# Substitutions in a nanobody against a staphylococcal surface anchored protein

Target, a staphylococcal surface anchored protein (possibly a single domain): MQQAQNVAGVDTVKSSANTLNGAMGTLRNSIQDNTATKNGQNYLDATERNKTNYNNAVDSANGVINATSNPNMDANAINQIATQVTSTKKCIRWYT

Starting nanobody (both chains are numbered sequentially): EVQLVESGGGLVQPGGSLRLSCAASDYTTTLFMAGWYRQAPGKGREFVAAIAIDGFTNYADSVKGRFTISRDNSKNTVYLQMNSLRAEDTAVYYCAAELDDTSDDPYWGQGTQVTVSS

This is the structural model for those sequences.
């Protein structure tokens, strides 16, 4: 199938672009409630370590979103940052 | 449906050690967050330790330095190594887990008794 190589190449580019768009969406969503989180009682009662871990994860997310910190632009790196935001947020809730 | 099965509880002397395990039955995907709570008679349930899918760990101040949480993703198992045990560590220890990044409704194990007594 001679067309398969060209179609696979186009499908790979479209799939990568869709995956990257999905990762950016997940990242933006992960920090959407940052103001509410930092005003919430779980955050106010959290240890300094838990606050620092969460705030560092949010700072990383903002760096990617605002293109002020750009060490990795692939979807996997973006998803890892979103995971860090979510995991540190859950740690704050679980502790309290 | 996920079931969490705790093991490793028992009777131990003060200063002793125990290792708790929590295995996720019928579950092939890696748990997003897993950890341990404990409840002593007449007291509320209290947080002990947690580990996230990305490796972040968190400990209650009362156990920090004595307890270590870890995970083995190849076995879908979370461990709590408890060293330098004290009488006040006596409690039923419950495993808890959240399966994904969107859920905040954890699954709970049935608990394993840890008794620290001379």
């Amino acid at each position: 199938m001679q067309q398969a190589q060209n179609v696979a190449g186009v499908d790979t580019v479209k799939s990568s672009a869709n995956t990257l768009n999905g990762a950016m969406g997940t990242l933006r969503n992960s920090i959407q409630d940052n103001t509410a989180t930092k005003n919430g009682q779980n955050y106010l009662d959290a240890t300094e370590r838990n606050k620092t871990n969460y705030n560092n994860a949010v700072d990383s997310a903002n760096g990617v979103i605002n293109a002020t910190s750009n060490p990795n632009m692939d979807a996997n790196a973006i998803n890892q940052i979103a995971t860090q935001v979510t995991s540190t947020k859950k740690c704050i809730r679980w502790y309290t | 449906e996920v079931q969490l099965v705790e093991s490793g509880g028992g009777l131990v002397q003060p200063g002793g050690s125990l290792r708790l395990s929590c295995a996720a039955s019928d579950y092939t995907t890696t748990l997003f967050m897993a950890g341990w709570y404990r409840q002593a008679p007449g007291k509320g349930r209290e947080f002990v330790a947690a580990i996230a899918i990305d490796g972040f760990t968190n400990y209650a101040d009362s156990v920090k330095g004595r307890f270590t949480i870890s995970r083995d993703n190849s076995k879908n198992t979370v461990y709590l190594q408890m060293n330098s045990l004290r009488a006040e560590d006596t409690a039923v220890y419950y495993c808890a887990a959240e399966l994904d990044d969107t859920s905040d409704d954890p699954y709970w194990g049935q608990g394993t008794q840890v008794t620290v007594s001379s």

All structures and changes in binding described here were predicted by computation, not measured.

## D54S

D54S, in CDR2, left predicted binding about the same, so the starting design remained the current lead. Serine preserved Asp54's hydrogen bond to target Ser87 but lost its packing against target Thr83, while binder Ala52 replaced Phe32 against Ser87. The negative charge appeared dispensable.

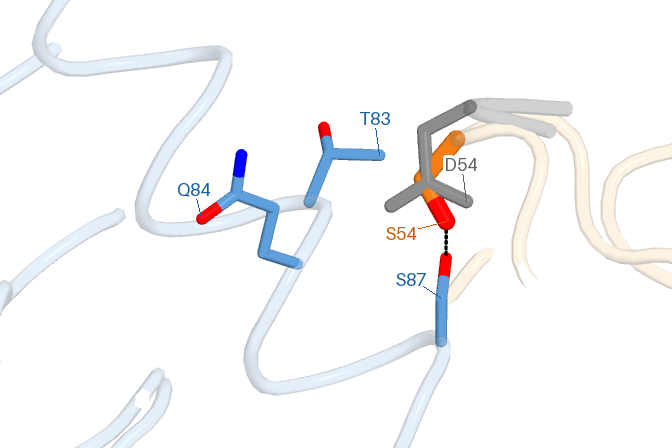
D54S (old side chain gray, new orange) with target Thr83, Gln84 and Ser87 (blue). The close-ups each come from a single predicted structure, whose polar contacts are dashed; only those that persist from model to model count as bonds in the text.

## A34Y, A97V and D100Q

Combining A34Y in CDR1 with A97V and D100Q in CDR3 was predicted to weaken binding sharply. Both alanines had grazed target Trp94, and Asp100 had grazed target Lys90. The variant had no reliable pose; extra bulk may have crowded the fold, but no single substitution could be blamed.

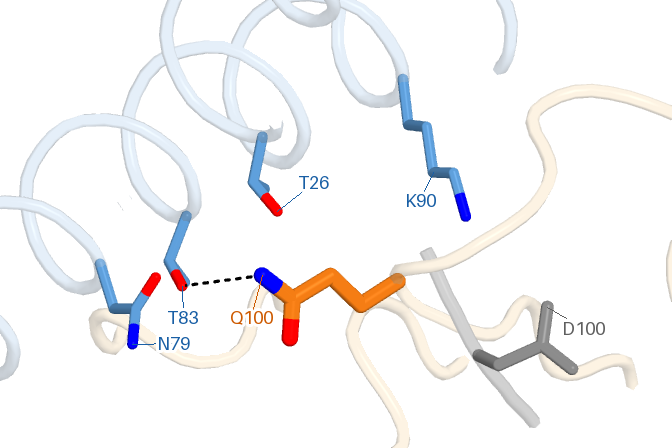
D100Q with target Thr26, Asn79, Thr83 and Lys90.

## G35K

G35K, in CDR1, underperformed badly in silico. Gly35 had sat at the edge of target Trp94, and with lysine the complex could not be modelled confidently. A long, charged side chain probably did not fit where there had been none.

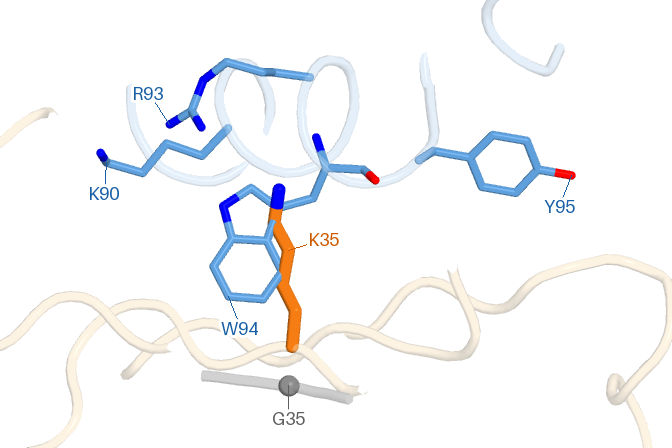
G35K laid onto the earlier pose, with target Lys90, Arg93, Trp94 and Tyr95.

## D100L

The CDR3 substitution D100L was expected neither to help nor to hurt, and was not kept. Leucine, like aspartate, only brushed target Lys90, suggesting that charge mattered little here. Binder Asp61 gained a backbone hydrogen bond to target Tyr95, without evident benefit.

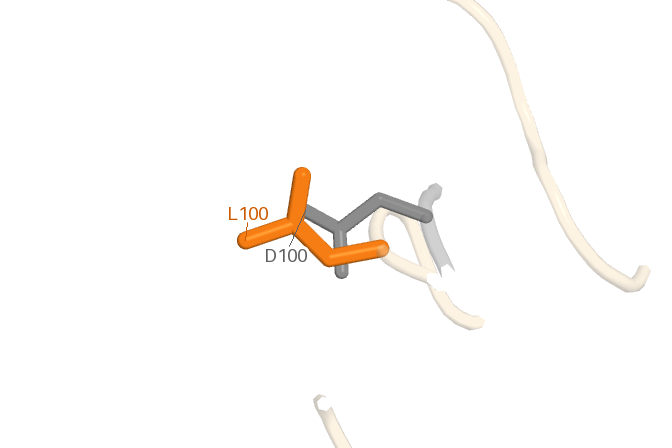
D100L, with no target residue close enough to be drawn.

## A97P

A97P, at the base of CDR3, was predicted to weaken binding greatly. Ala97 had made only marginal contact with target Trp94, yet the variant found no dependable pose. Proline removes a backbone hydrogen-bond donor and may have distorted the strand bearing binder Ala96 and Glu98, both packed against Trp94.

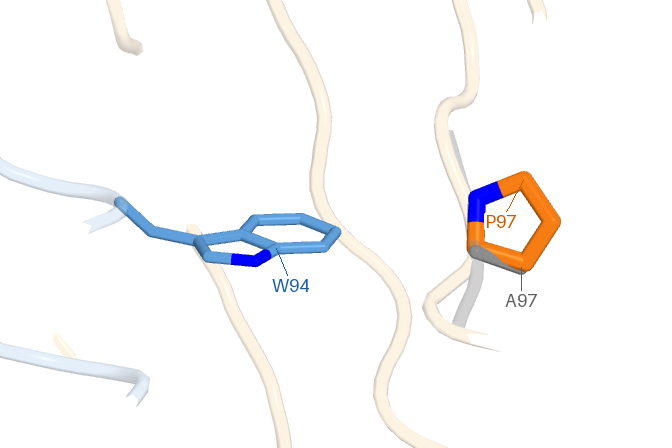
A97P laid onto the earlier pose, with target Trp94.

## D104P

Further along CDR3, D104P was expected to hurt binding. Asp104 had packed against target Arg93, which proline scarcely reached. Losing that contact, along with a negative charge near a basic patch, was a plausible cause.

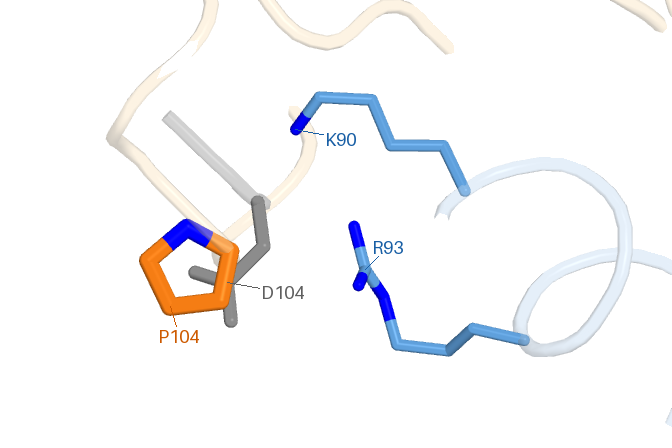
D104P with target Lys90 and Arg93.

## N58D

N58D, in CDR2, made little difference in silico and was set aside. Aspartate retained Asn58's hydrogen bond to target Asn50 and added a salt bridge with target Arg49, but lost packing against target Cys91. Gain and loss may have cancelled, and exposed salt bridges often contribute little because water competes for both charges.

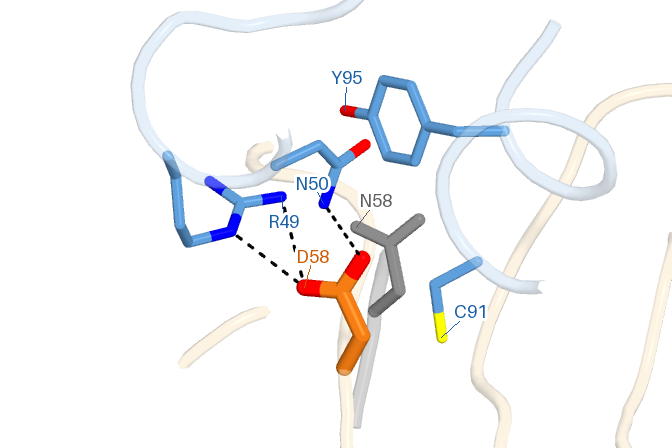
N58D with target Arg49, Asn50, Cys91 and Tyr95.

## G35A, D54G and D101N

With G35A, D54G and D101N, one in each CDR, the variant fell far below the current lead in silico. No trustworthy pose emerged. Glycine could not reproduce Asp54's side-chain hydrogen bond to target Ser87, and alanine added bulk near target Trp94. Asp101 had only skimmed target Thr86 and Lys90. The three effects could not be separated.

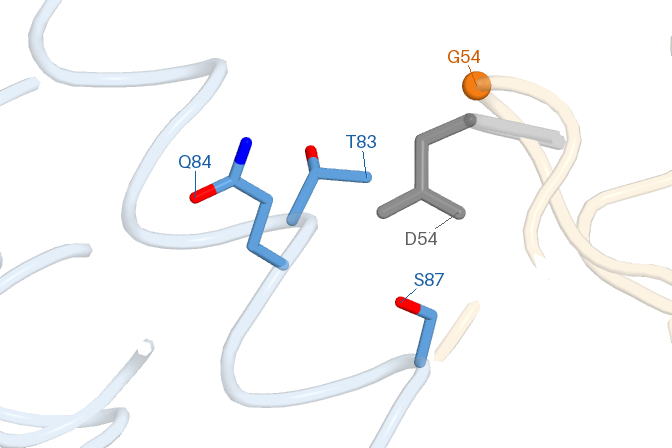
D54G laid onto the earlier pose, with target Thr83, Gln84 and Ser87.

## A50I

Predicted binding was essentially unchanged by A50I in CDR2, so alanine stayed. Isoleucine maintained the packing against target Trp94 and also reached target Cys91, while binder Asp61 gained a backbone hydrogen bond to target Tyr95. There was apparently room for a larger hydrophobic group, but the added contacts brought no advantage.

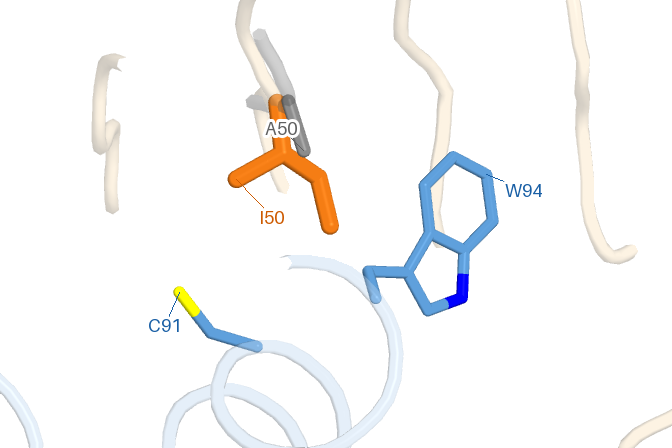
A50I with target Cys91 and Trp94.

## D101P

D101P, in CDR3, was predicted to strengthen binding, and this variant became the current lead. Where aspartate had lightly touched target Thr86 and Lys90, proline packed against Thr86; binder Asn58 also gained contact with target Tyr95. The nonpolar ring probably suited threonine's methyl group and may have steadied the loop.

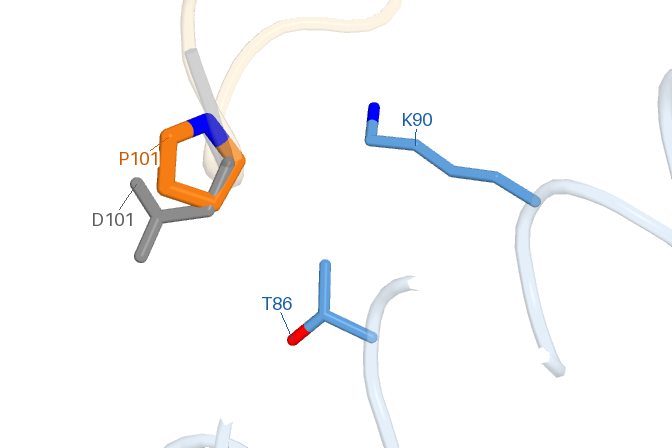
D101P with target Thr86 and Lys90.

## Y59Q

Adding Y59Q in CDR2 gave a variant that outperformed the current lead in silico and replaced it, carrying Pro101 along. Tyrosine and glutamine both made only glancing contact with target Tyr95, so the contacts did not explain the gain.

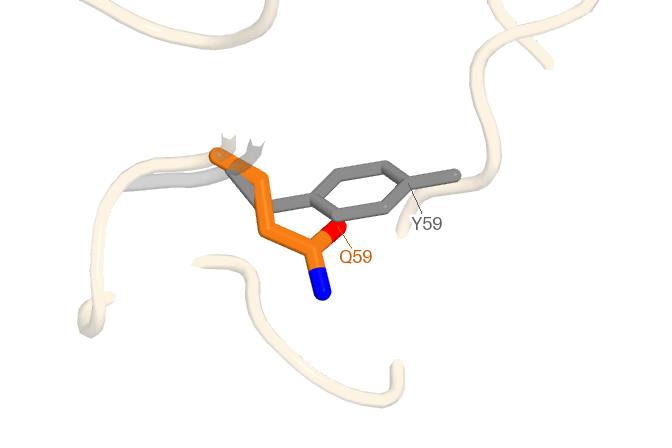
Y59Q, with no target residue near enough to be shown.

## M33Q, D54Q and F56Y

M33Q in CDR1, with D54Q and F56Y in CDR2, was expected to hurt binding severely. In the current lead, Met33 packed against target Lys90, Cys91 and Trp94, Asp54 met target Thr83 and Ser87, and Phe56 lay against target Asn53, Gln84 and Thr88. The variant's placement was uncertain. Making nonpolar packing residues more polar may have been costly, though no substitution was tested alone.

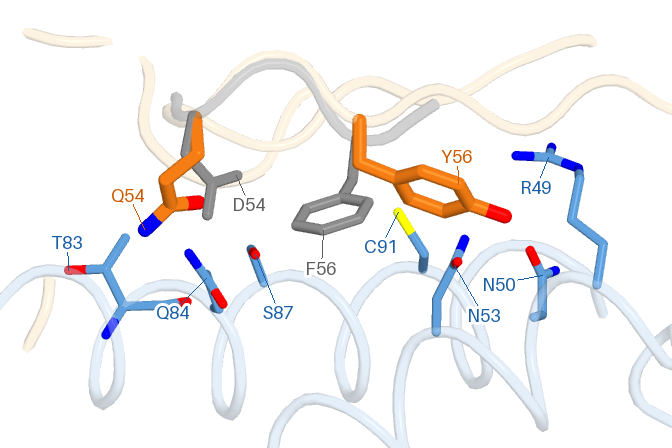
F56Y and D54Q laid onto the earlier pose, with target Arg49, Asn50, Asn53, Thr83, Gln84, Ser87 and Cys91.

## A52S

A52S, in CDR2, performed on a par with the current lead in silico and was not adopted. Serine packed against target Ser87 as alanine had, while binder Asp54 lost contact with target Thr83. The added hydroxyl found no hydrogen-bond partner on the target.

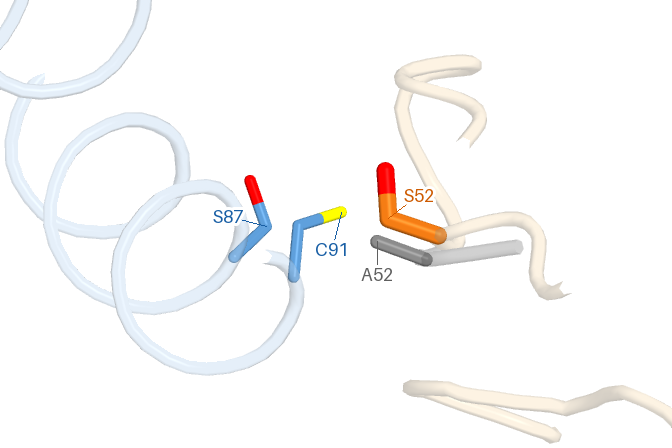
A52S with target Ser87 and Cys91.

## A50S, E98L and P101S

A large loss of binding was predicted for A50S in CDR2 together with E98L and P101S in CDR3. No convincing complex was obtained. Leucine could supply neither Glu98's salt bridges with target Lys90 and Arg93 nor its hydrogen bond to target Trp94. The serines also replaced nonpolar groups against target Trp94 and Thr86, so any of the three might have contributed.

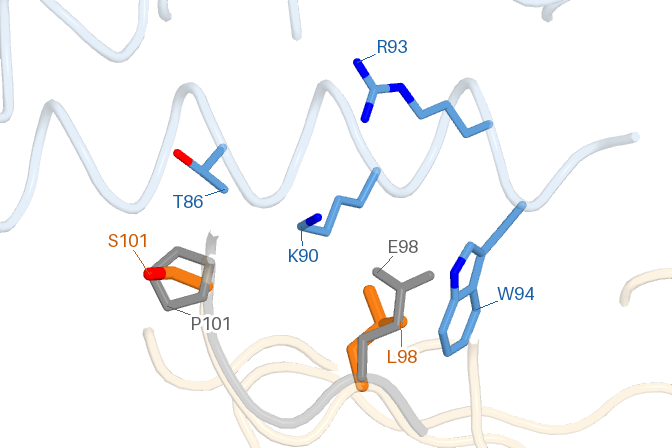
E98L and P101S with target Thr86, Lys90, Arg93 and Trp94.

## T57I

T57I, in CDR2, underperformed the current lead by a wide margin in silico. The backbone hydrogen bond from this position to target Arg49 survived, leaving the drop unexplained by contacts. Threonine's hydroxyl or its modest size may have mattered to the loop's shape.

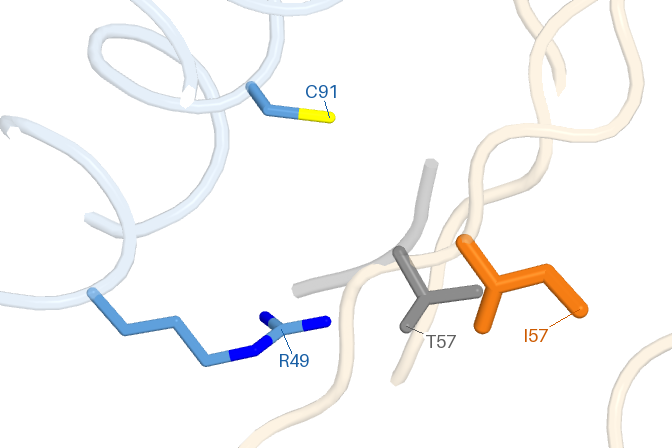
T57I with target Arg49 and Cys91.

## T57A

T57A was predicted to weaken binding, though less than isoleucine. The backbone bond to target Arg49 again persisted, but binder Phe56 traded contact with target Gln84 for Cys91, and binder Asn58 lost a hydrogen bond to that cysteine's backbone. Since both smaller and larger nonpolar replacements fared worse, threonine's hydroxyl may have helped position its neighbours.

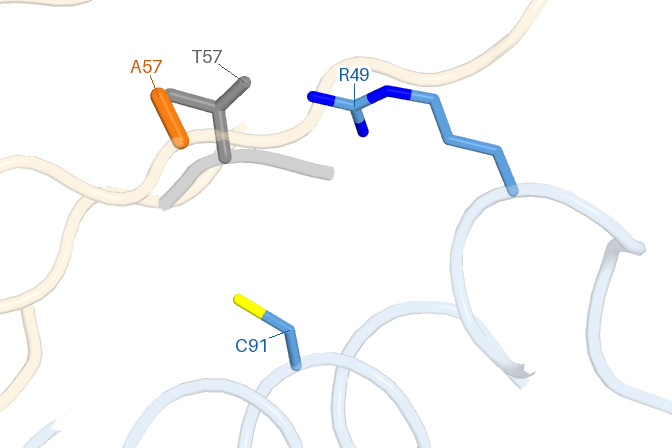
T57A with target Arg49 and Cys91.

## F56S, E98L and D104E

Together, F56S in CDR2 and E98L and D104E in CDR3 were expected to hurt greatly. The variant could not be placed with confidence. It removed the ring against target Asn53, Gln84 and Thr88, neutralized Glu98, and lengthened Asp104, which by then formed salt bridges with target Lys90 and Arg93. E98L had now featured in two large predicted losses, but never alone.

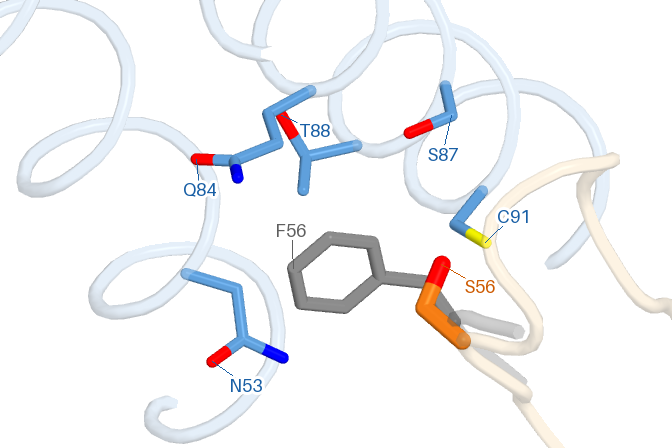
F56S laid onto the earlier pose, with target Asn53, Gln84, Ser87, Thr88 and Cys91.

## A34M, T102Y and P106R

A34M in CDR1, with T102Y and P106R in CDR3, was predicted to strengthen binding, and all three entered the current lead. Met34 brushed target Trp94 just as alanine had, and neither residue at position 102 engaged the target consistently. Arg106 packed against Trp94, where proline had made no lasting contact. Arginine's flat, charged end can stack favorably on an aromatic ring, but this variant did not isolate its contribution.

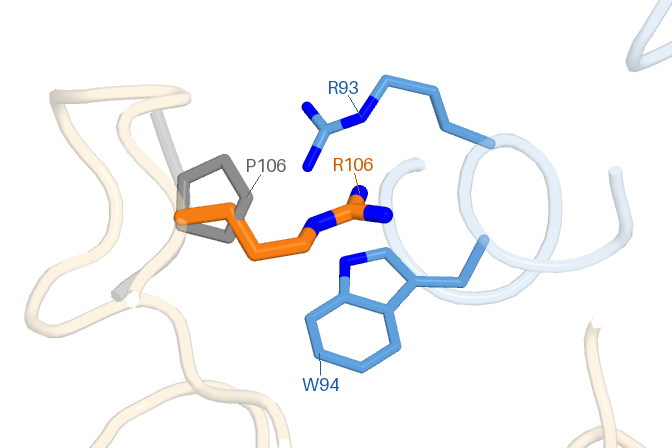
P106R with target Arg93 and Trp94.

## The final design

The best design carried A34M, Y59Q, D101P, T102Y and P106R. It far outperformed the starting nanobody in silico, with moderate confidence in its modelled interface.

Final sequence: EVQLVESGGGLVQPGGSLRLSCAASDYTTTLFMMGWYRQAPGKGREFVAAIAIDGFTNQADSVKGRFTISRDNSKNTVYLQMNSLRAEDTAVYYCAAELDPYSDDRYWGQGTQVTVSS

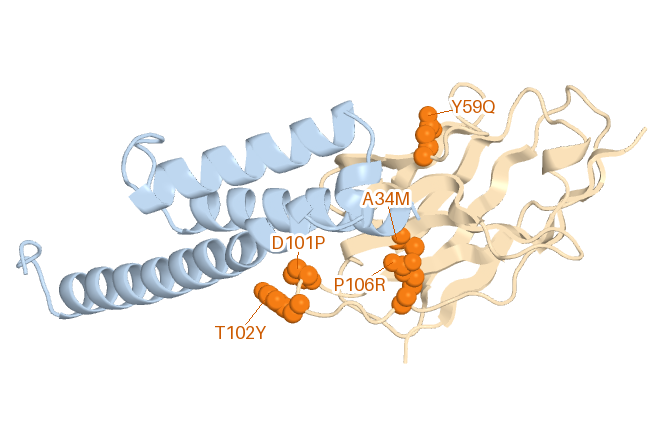
The final complex, with the target pale blue, the binder pale orange and the side chains that differ from the start as orange spheres.

## What the target wants from a binder

The predictions favored enclosing Trp94 on the target's helical surface. Binder Met33, Ala50, Ala96 and the framework aromatics Tyr37 and Phe47 packed around it, joined by Arg106, while Tyr37 and Glu98 supplied hydrogen bonds. Beside it, target Lys90 and Arg93 were matched by acidic side chains, Glu98 with the lysine and Asp104 with both.

Nearby, the models favored proline at binder position 101 against target Thr86, and retained aromatic packing by binder Phe32 and Phe56. In CDR2, they supported a hydrogen-bonding side chain at 54 for target Ser87, threonine at 57, asparagine or aspartate at 58 for target Asn50, and glutamine over tyrosine at 59.

The clearest things to avoid, according to the predictions, were lysine at binder position 35, proline at 97 or 104, and isoleucine or alanine at 57. Replacing Met33, Phe56 or Glu98 also looked risky, although that evidence came only from combined substitutions. Extra contacts at 50 or 58 were not enough to improve predicted binding.